Student: A tryptophan in one of the target's loops lies against the binder's second helix. The target is a bacterial YdhG-like domain-containing protein, and the binder is a 65-residue minibinder.

Target: MASDFDQAFAQLKNVFARRLGHLAVSEDTPSIYSVSCRTPSPFPQHKGHAMWFGSVKKGKAYVSFHLMPLYMNPPLMSAVPPGLKKRMQGKTCFNFKTAPEPELLEQLGQLVEAAKKDWTLKKFL

Starting binder: GLYAFLNSSKEGREMLQVVSWLLAKGKIRDALEEARNYAKEVIIDSPEMKPAAEEALKYVERLLQ

Predicted starting complex, target first:
């Protein structure tokens, strides 16, 4: 149902929106919420653009939650709990067809805070 | 090509950051797998971008053989 996707999108968006800190909102529409660093990427292949941190996208088949630091941080990837791991596609994306249970939302929040600490330590934030 | 496909939208440019970082680290299979996953998503979500996403998908799958 469209309301399930709308509820999932809203709750997943709030995971980022409650924890912005130094992150900037780069896109905020009814179907996409995206957050990035405020300063240019230190990596030459990013051509001076701010690094993407994560996003929530309401697609046709599922609502996806993206968290870019998972590629760059094997300990963070290893810390992904089993309930979230079942929803992963690739190494950055968690897919949902219904509003996530509160436990999953809390686990995503903990991953976001750990990712922010990691990127702060690395001077990306 | 794959670059043009990824560079043609804001979401694609976010994925290009991932793909390009993995390529620079020598993680070629990982980069191609992420591009494949994204192309498959675009095929489902965007009739407008579907032809370009299908071309990118064919290219990536060839390289993953």
């Amino acid at each position: 149902m469209a309301s399930d996707f709308d509820q999932a999108f809203a709750q997943l968006k709030n995971v980022f929106a409650r924890r912005l800190g130094h992150l900037a909102v780069s896109e905020d529409t009814p179907s996409i919420y995206s957050v990035s660093c405020r300063t240019p990427s230190p990596f030459p292949q990013h051509k001076g653009h701010a690094m993407w941190f994560g996003s929530v996208k309401k697609g046709k088949a599922y609502v996806s939650f993206h968290l870019m630091p998972l590629y760059m941080n094997p300990p963070l990837m290893s810390a992904v709990p089993p309930g979230l791991k079942k929803r992963m596609q690739g190494k950055t994306c968690f897919n949902f067809k219904t509003a996530p249970e509160p436990e999953l939302l809390e686990q995503l929040g903990q991953l976001v805070e750990a990712a922010k600490k990691d990127w702060t330590l690395k001077k990306f934030l | 090509g794959l670059y043009a496909f990824l560079n043609s939208s804001k979401e694609g440019r976010e994925m290009l950051q991932v793909v390009s970082w993995l390529l620079a680290k020598g993680k070629i299979r990982d980069a191609l797998e992420e591009a494949r996953n994204y192309a498959k998503e675009v095929i489902i979500d965007s009739p407008e971008m579907k032809p370009a996403a299908e071309e990118a998908l064919k290219y990536v799958e060839r390289l993953l053989q």

Tutor: That is the target's Trp52. Every structure here is modelled, and every verdict on binding is a prediction drawn from the modelled interface, not a measurement.

Student: The first trial is p.Trp21Gln + p.Glu34Leu + p.Asp45Trp + p.Pro47Gln. Binder Trp21 rests on target Phe43 and Met72, Glu34 hydrogen-bonds to target Tyr71 and the Lys91 backbone, Asp45 pairs with target Lys57, and Pro47 grazes target Lys60. How does binding change?

Tutor: Predicted binding erodes severely, and no reliable pose emerges. Several contacts are disturbed together, so no single substitution can be blamed.

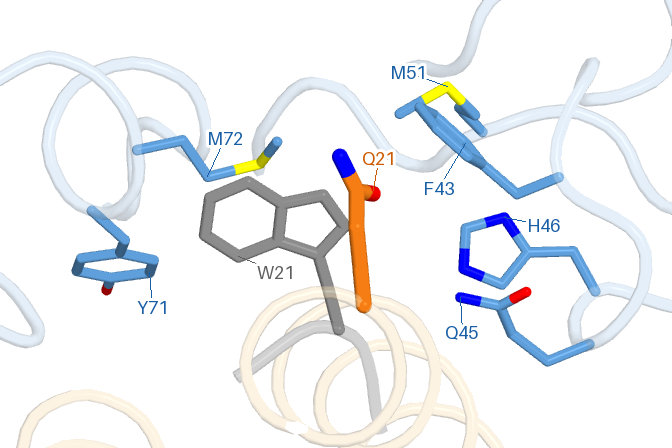
The p.Trp21Gln site near target Phe43, Tyr71 and Met72, with the old side chain gray, the new one orange and target residues blue. In every panel, a dashed line is a polar contact in that particular model; a bond that most other predictions lack is treated as absent in the text.

Student: Binder Asp30 forms a salt bridge with target Lys91. Does p.Asp30Asn improve affinity?

Tutor: No, predicted affinity is steady. The neutral amide only brushes Lys91, suggesting that this salt bridge contributes little.

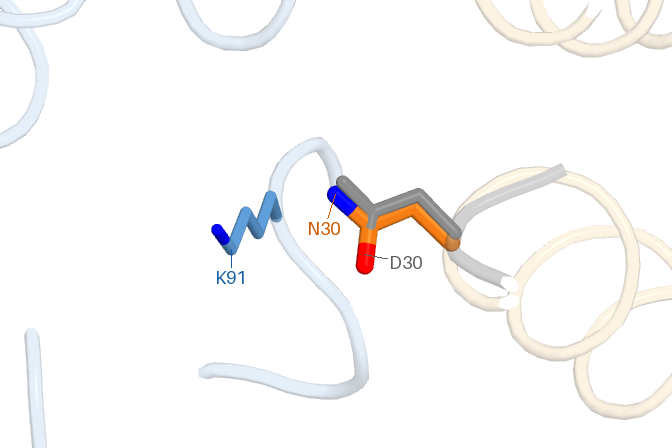
The p.Asp30Asn site beside target Lys91.

Student: Binder Glu14 hydrogen-bonds to target Ser34 and lies on Trp52. How would p.Glu14Met change the interaction?

Tutor: It likely wouldn't, by the prediction. Methionine keeps the Trp52 contact without the hydrogen bond, so that bond seems dispensable.

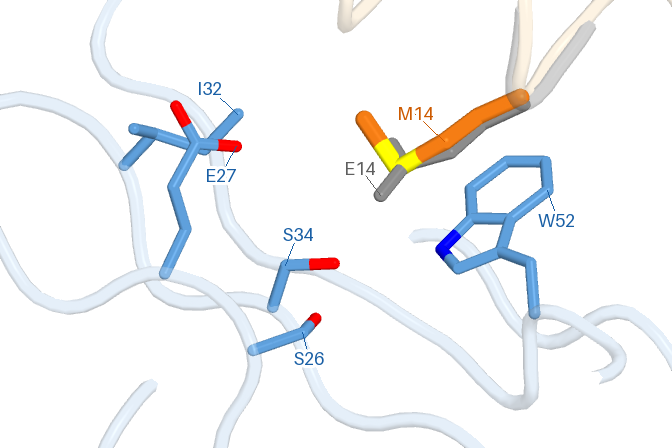
The p.Glu14Met site with target Glu27, Ser34 and Trp52.

Student: Is binding diminished by p.Trp21Tyr, which replaces the binder ring lying on target Phe43 and Met72?

Tutor: No, it is computed to be undiminished. Tyrosine reaches both residues, so a smaller aromatic ring apparently serves.

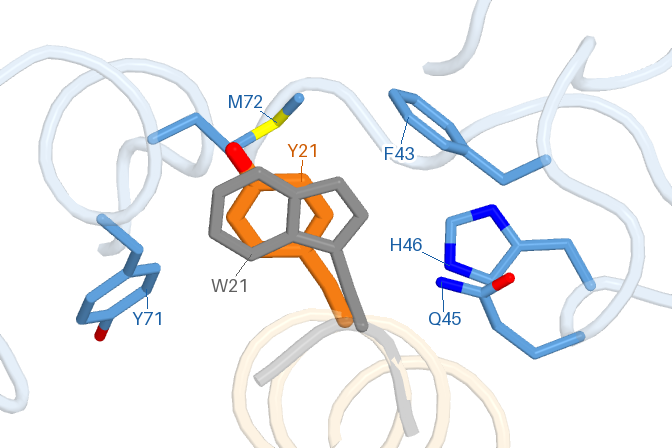
The p.Trp21Tyr site with target Phe43, Tyr71 and Met72.

Student: Binder Ser20 sits against target Gln45. Does p.Ser20Asp tend to improve or spoil binding?

Tutor: It tends to spoil predicted binding. Aspartate still touches Gln45, so the contacts don't explain the loss. Perhaps it matters that aspartate is costly to strip of water and poorly suited to the middle of a helix.

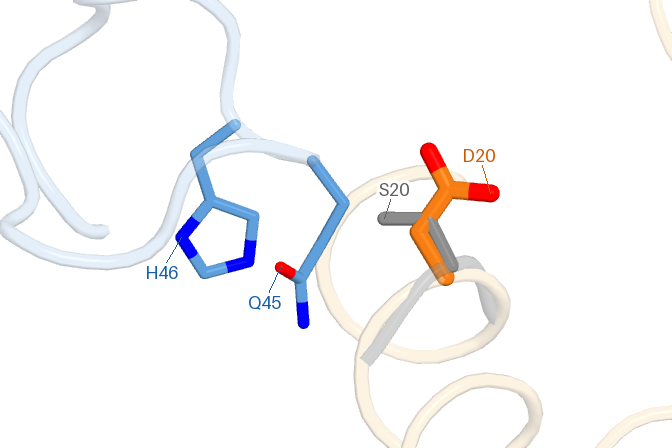
The p.Ser20Asp site beside target Gln45 and His46.

Student: Binder Val18 nestles among target Trp52, Met68 and Tyr71. Is p.Val18Leu a neutral change?

Tutor: No, it's predicted to be beneficial, and it enters the working design. Leucine keeps Met68 and Tyr71, though it gives up Trp52. Its longer side chain may fill this hydrophobic patch better, and it favors helices more than valine does.

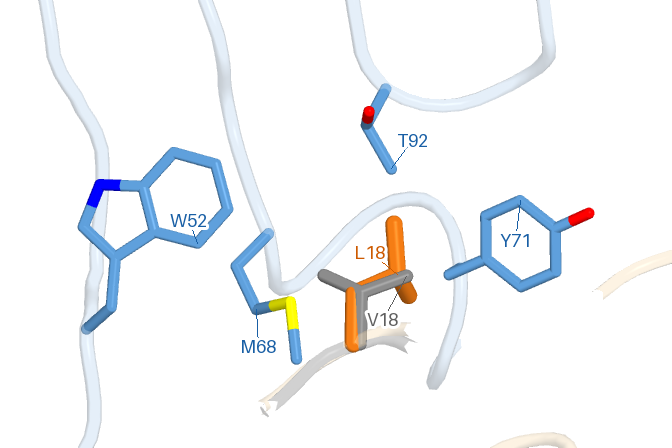
The p.Val18Leu site among target Trp52, Met68, Tyr71 and Thr92.

Student: Next is p.Glu14Asp + p.Trp21His + p.Lys25Gln + p.Lys27Arg. Binder Glu14 meets target Ser34 and Trp52, Trp21 now touches target Phe43, Tyr71 and Met72, and neither lysine has a steady partner. What happens to binding?

Tutor: The combination boosts predicted binding, and all four are carried forward. Binder His21 lies on target Phe43 and hydrogen-bonds to Tyr71, Arg27 bonds to that tyrosine's backbone, and Gln25 grazes it. Binder Asp14 stays on Trp52. The new bonds to Tyr71 may outweigh having Asp14 near target Glu27 and Arg27 near target Lys91, both like-charge pairs, but the credit can't be divided.

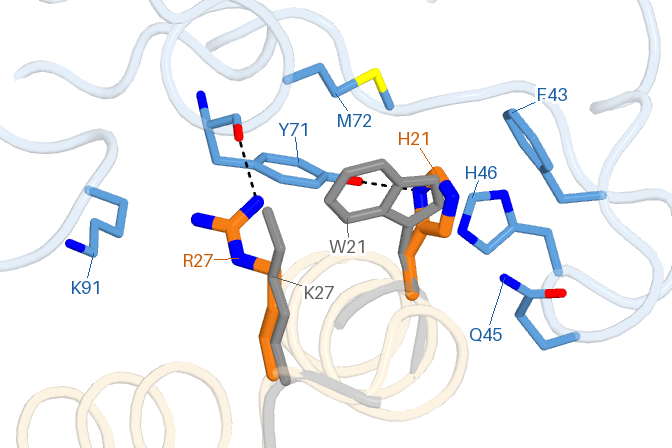
The p.Trp21His and p.Lys27Arg sites with target Phe43, Tyr71, Met72 and Lys91.

Student: Binder Glu11 lies against target Lys57 in a salt bridge. Does p.Glu11Arg improve affinity?

Tutor: Yes, predicted affinity improves, and Arg11 joins the working design. It still lies along Lys57, despite the like charge, and reaches target Ser55 with a hydrogen bond. Binder Asn37 also gains a bond to target Gln89. Binder Glu41 and Asp45 still pair with Lys57, so a third acid may have been less useful than the new bonds.

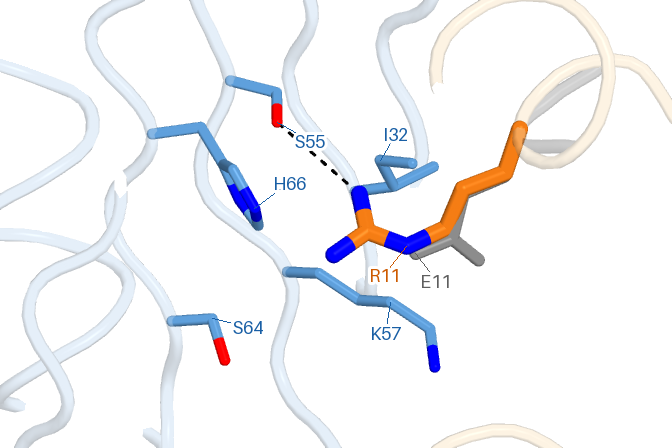
The p.Glu11Arg site with target Ser55, Lys57 and Ser64.

Student: Consider p.Lys10Phe + p.Asp14Ser + p.Gln17Tyr + p.Ile44Asp. Binder Lys10 touches target Glu27, Asp14 touches Trp52, and Ile44 skims target Lys60 and Ala61. Binder Gln17 hydrogen-bonds to target His46 and the Ala50 and Trp52 backbone. How would the interaction change?

Tutor: It would weaken greatly in the prediction, leaving no trustworthy pose. Tyrosine is unlikely to reproduce the glutamine's bonds, but that is only one possible cause among four substitutions.

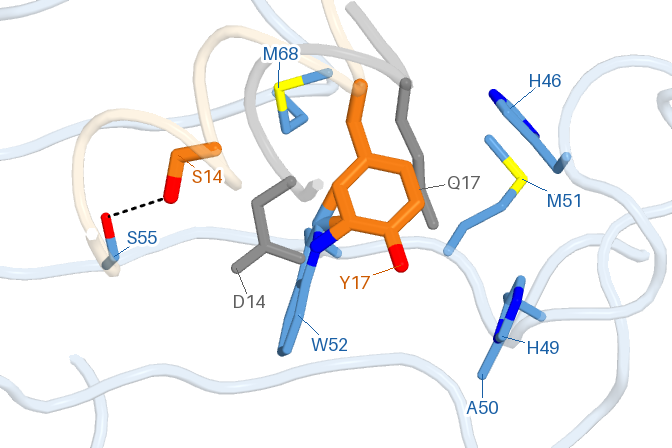
The p.Gln17Tyr and p.Asp14Ser sites with target His46, Ala50, Met51 and Trp52.

Student: Binder Asp14 rests on Trp52, close to the negative charge of target Glu27. Is binding diminished by p.Asp14His?

Tutor: No, predicted binding holds about level. Histidine keeps Trp52 and removes the like-charge pairing, while binder Arg11 loses its bond to target Ser55. These effects may cancel, or position 14 may simply be permissive.

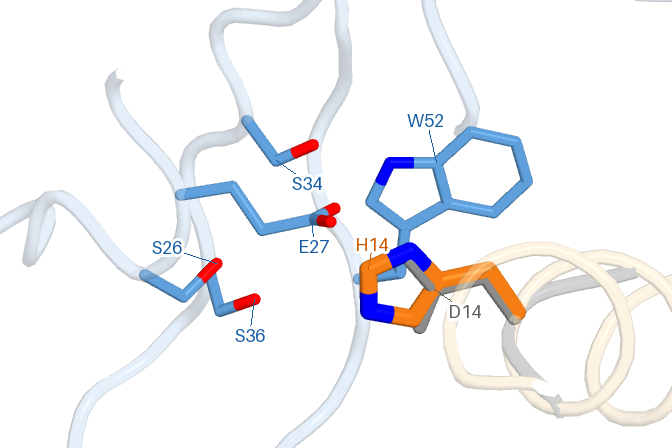
The p.Asp14His site with target Glu27, Ser34 and Trp52.

Student: Take p.Asp14Thr + p.Asp30His + p.Glu41Phe + p.Pro47Tyr. Binder Asp14 touches Trp52, Asp30 and Glu41 form salt bridges with target Lys91 and Lys57 respectively, and Pro47 grazes target Lys60. Does this improve or spoil binding?

Tutor: It spoils predicted binding badly, and the pose shifts. Binder Thr14 stays on Trp52, His30 bonds to the target's Gly90 backbone, Phe41 lies on target Ile32, Lys57 and Lys58, and Tyr47 finds no lasting partner. Both salt bridges go, as does the bond from Arg11 to Ser55. Replacing an acid beside Lys57 with a bulky ring is a plausible cause, though it isn't isolated.

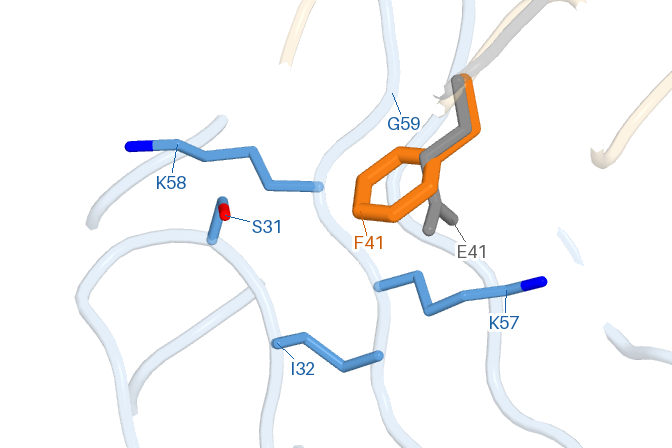
The p.Glu41Phe site with target Ile32, Lys57 and Lys58, showing the old binder laid onto the new pose.

Student: Binder Pro47 makes only that glancing contact with target Lys60. Is p.Pro47Trp neutral?

Tutor: Yes, neutral in the prediction. Tryptophan makes no steady contact with the target, so this position probably lies outside the useful interface.

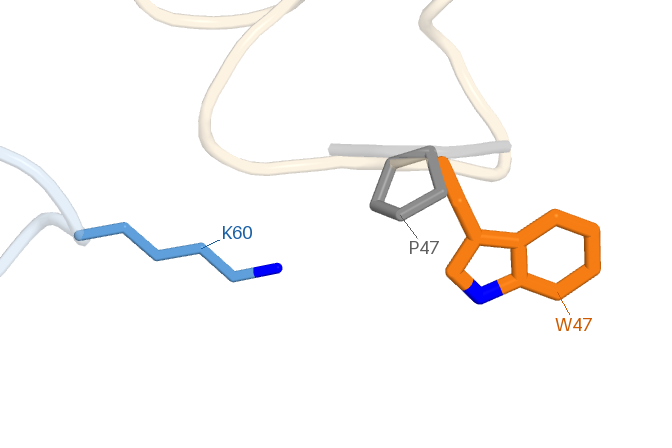
The p.Pro47Trp site near target Lys60.

Student: Binder Glu34 hydrogen-bonds to the backbone of target Lys91. What does p.Glu34Met do to binding?

Tutor: It erodes predicted binding. Methionine settles against target Tyr71 and Thr92 but loses the backbone bond, and binder His21 loses its hold on Tyr71. The added hydrophobic contact apparently fails to repay those losses.

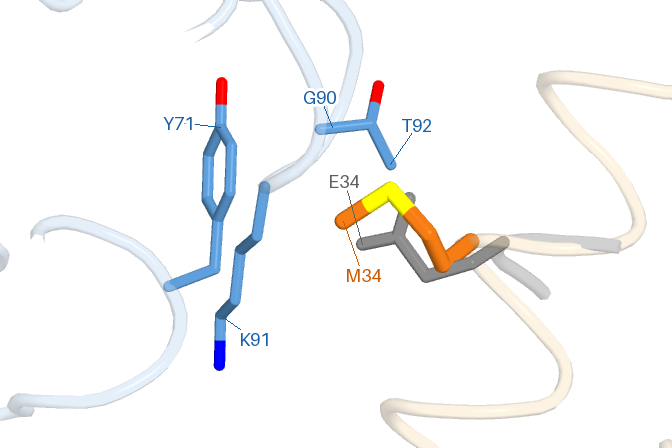
The p.Glu34Met site with target Tyr71, Lys91 and Thr92.

Student: Binder Arg11 bonds to target Ser55 and lies along Lys57. Does p.Arg11Leu improve affinity?

Tutor: No, predicted affinity drops sharply. Leucine touches Lys57 but cannot bond to Ser55, and binder His21 trades its bond with target Tyr71 for one with Gln45. This spot seems to prefer a long, polar side chain. Since p.Asp14His loses the Ser55 bond at little cost, that bond alone is unlikely to explain the drop.

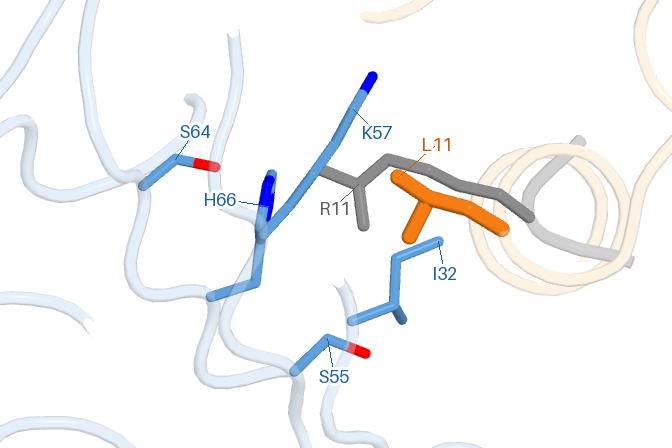
The p.Arg11Leu site with target Ile32, Ser55 and Lys57.

Student: Returning to binder Glu34 and its bond to the target's Lys91 backbone, how would p.Glu34Asn change the interaction?

Tutor: It would weaken it greatly, according to the prediction. Asparagine touches target Thr92 but misses the backbone bond, and binder His21 loses contact with target Phe43 and Tyr71. With methionine also faring worse, the position seems to need glutamate's combination of reach and a strong hydrogen-bond acceptor.

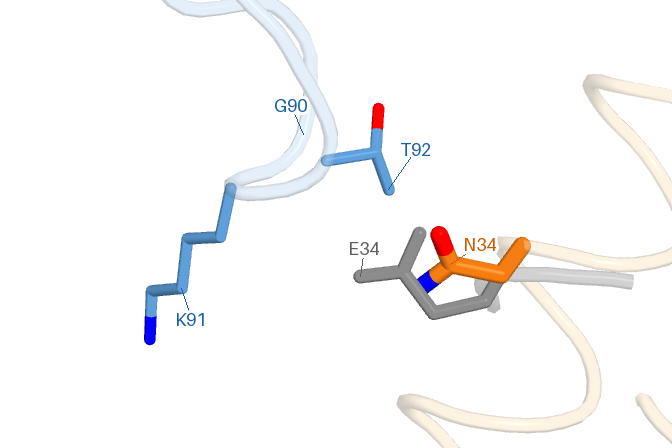
The p.Glu34Asn site with target Gly90, Lys91 and Thr92.

Student: Now p.Arg11Glu + p.Ala24Gln + p.Asp45Glu + p.Arg62Glu. Binder Arg11 meets target Ser55 and Lys57, Ala24 grazes target Gln45, and Arg62 has no steady partner. Binder Asp45 pairs with target Lys57, touches Gly59 and bonds to the Lys60 backbone. Is binding diminished?

Tutor: Yes, predicted binding is much diminished. Binder Glu11 regains its salt bridge but loses Ser55, and Gln24 rests on target Gln45. Binder Glu45 keeps both polar links but leaves Gly59, while Glu62 has no steady contact. Undoing the earlier gain at position 11 probably contributes, but the others may too.

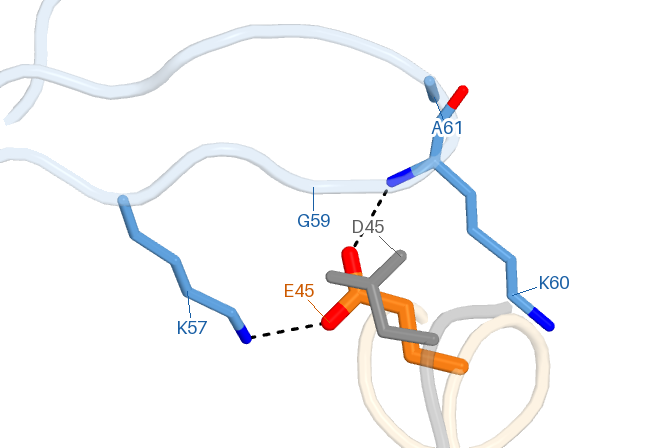
The p.Asp45Glu site with target Lys57, Gly59 and Lys60.

Student: Binder Gln17 touches target His46 and Met51, bonding to His46 and the backbone of Ala50 and Trp52. Does p.Gln17Asn improve or spoil binding?

Tutor: It tends to spoil predicted binding. Asparagine keeps the bonds to His46 and Trp52 but loses Ala50 and Met51, and binder Asp30 parts from target Lys91. Being one carbon shorter, it probably cannot span the loop.

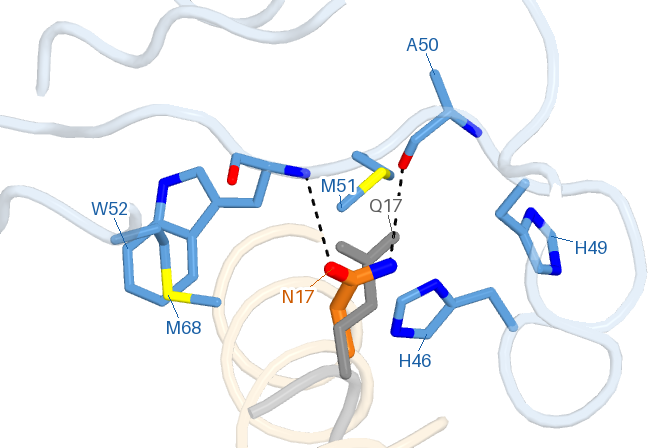
The p.Gln17Asn site with target His46, Ala50, Met51 and Trp52.

Student: Which design comes out best overall?

Tutor: The working design, carrying p.Glu11Arg + p.Glu14Asp + p.Val18Leu + p.Trp21His + p.Lys25Gln + p.Lys27Arg. It is predicted to bind far better than the start, with a confidently modelled interface.

Final binder: GLYAFLNSSKRGRDMLQLVSHLLAQGRIRDALEEARNYAKEVIIDSPEMKPAAEEALKYVERLLQ

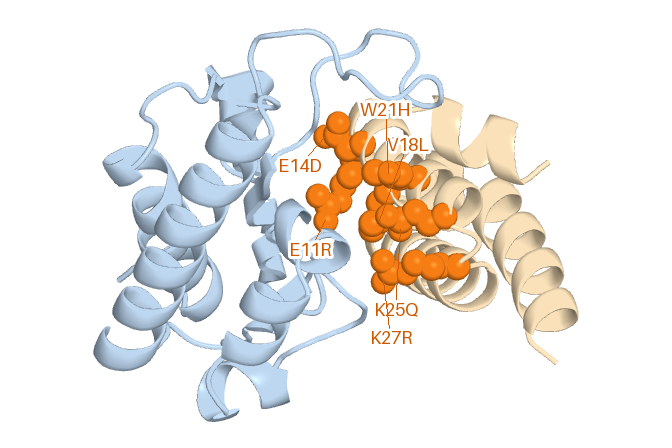
The final complex, with the target pale blue, the binder pale orange and the side chains that differ from the start as orange spheres.

Student: So what does this target want from a binder?

Tutor: On the binder's second helix, the predictions favor arginine at 11 reaching target Ser55, glutamine at 17 gripping the backbone around Trp52, and leucine at 18 against target Met68 and Tyr71. They favor a ring at 21 beside target Phe43, with His21 and the loop's Arg27 both bonding to Tyr71, though those two are supported only as part of a group. On the third helix, they favor glutamate at 34 for the target's Lys91 backbone. The acids at 41 and 45 facing target Lys57 stay, although neither is tested alone.

Binder positions 14, 30 and 47 tolerate the single substitutions tried. The predictions argue against leucine at 11, aspartate at 20, methionine at 34, and shortening the side chains at 17 or 34 that reach the target's backbone.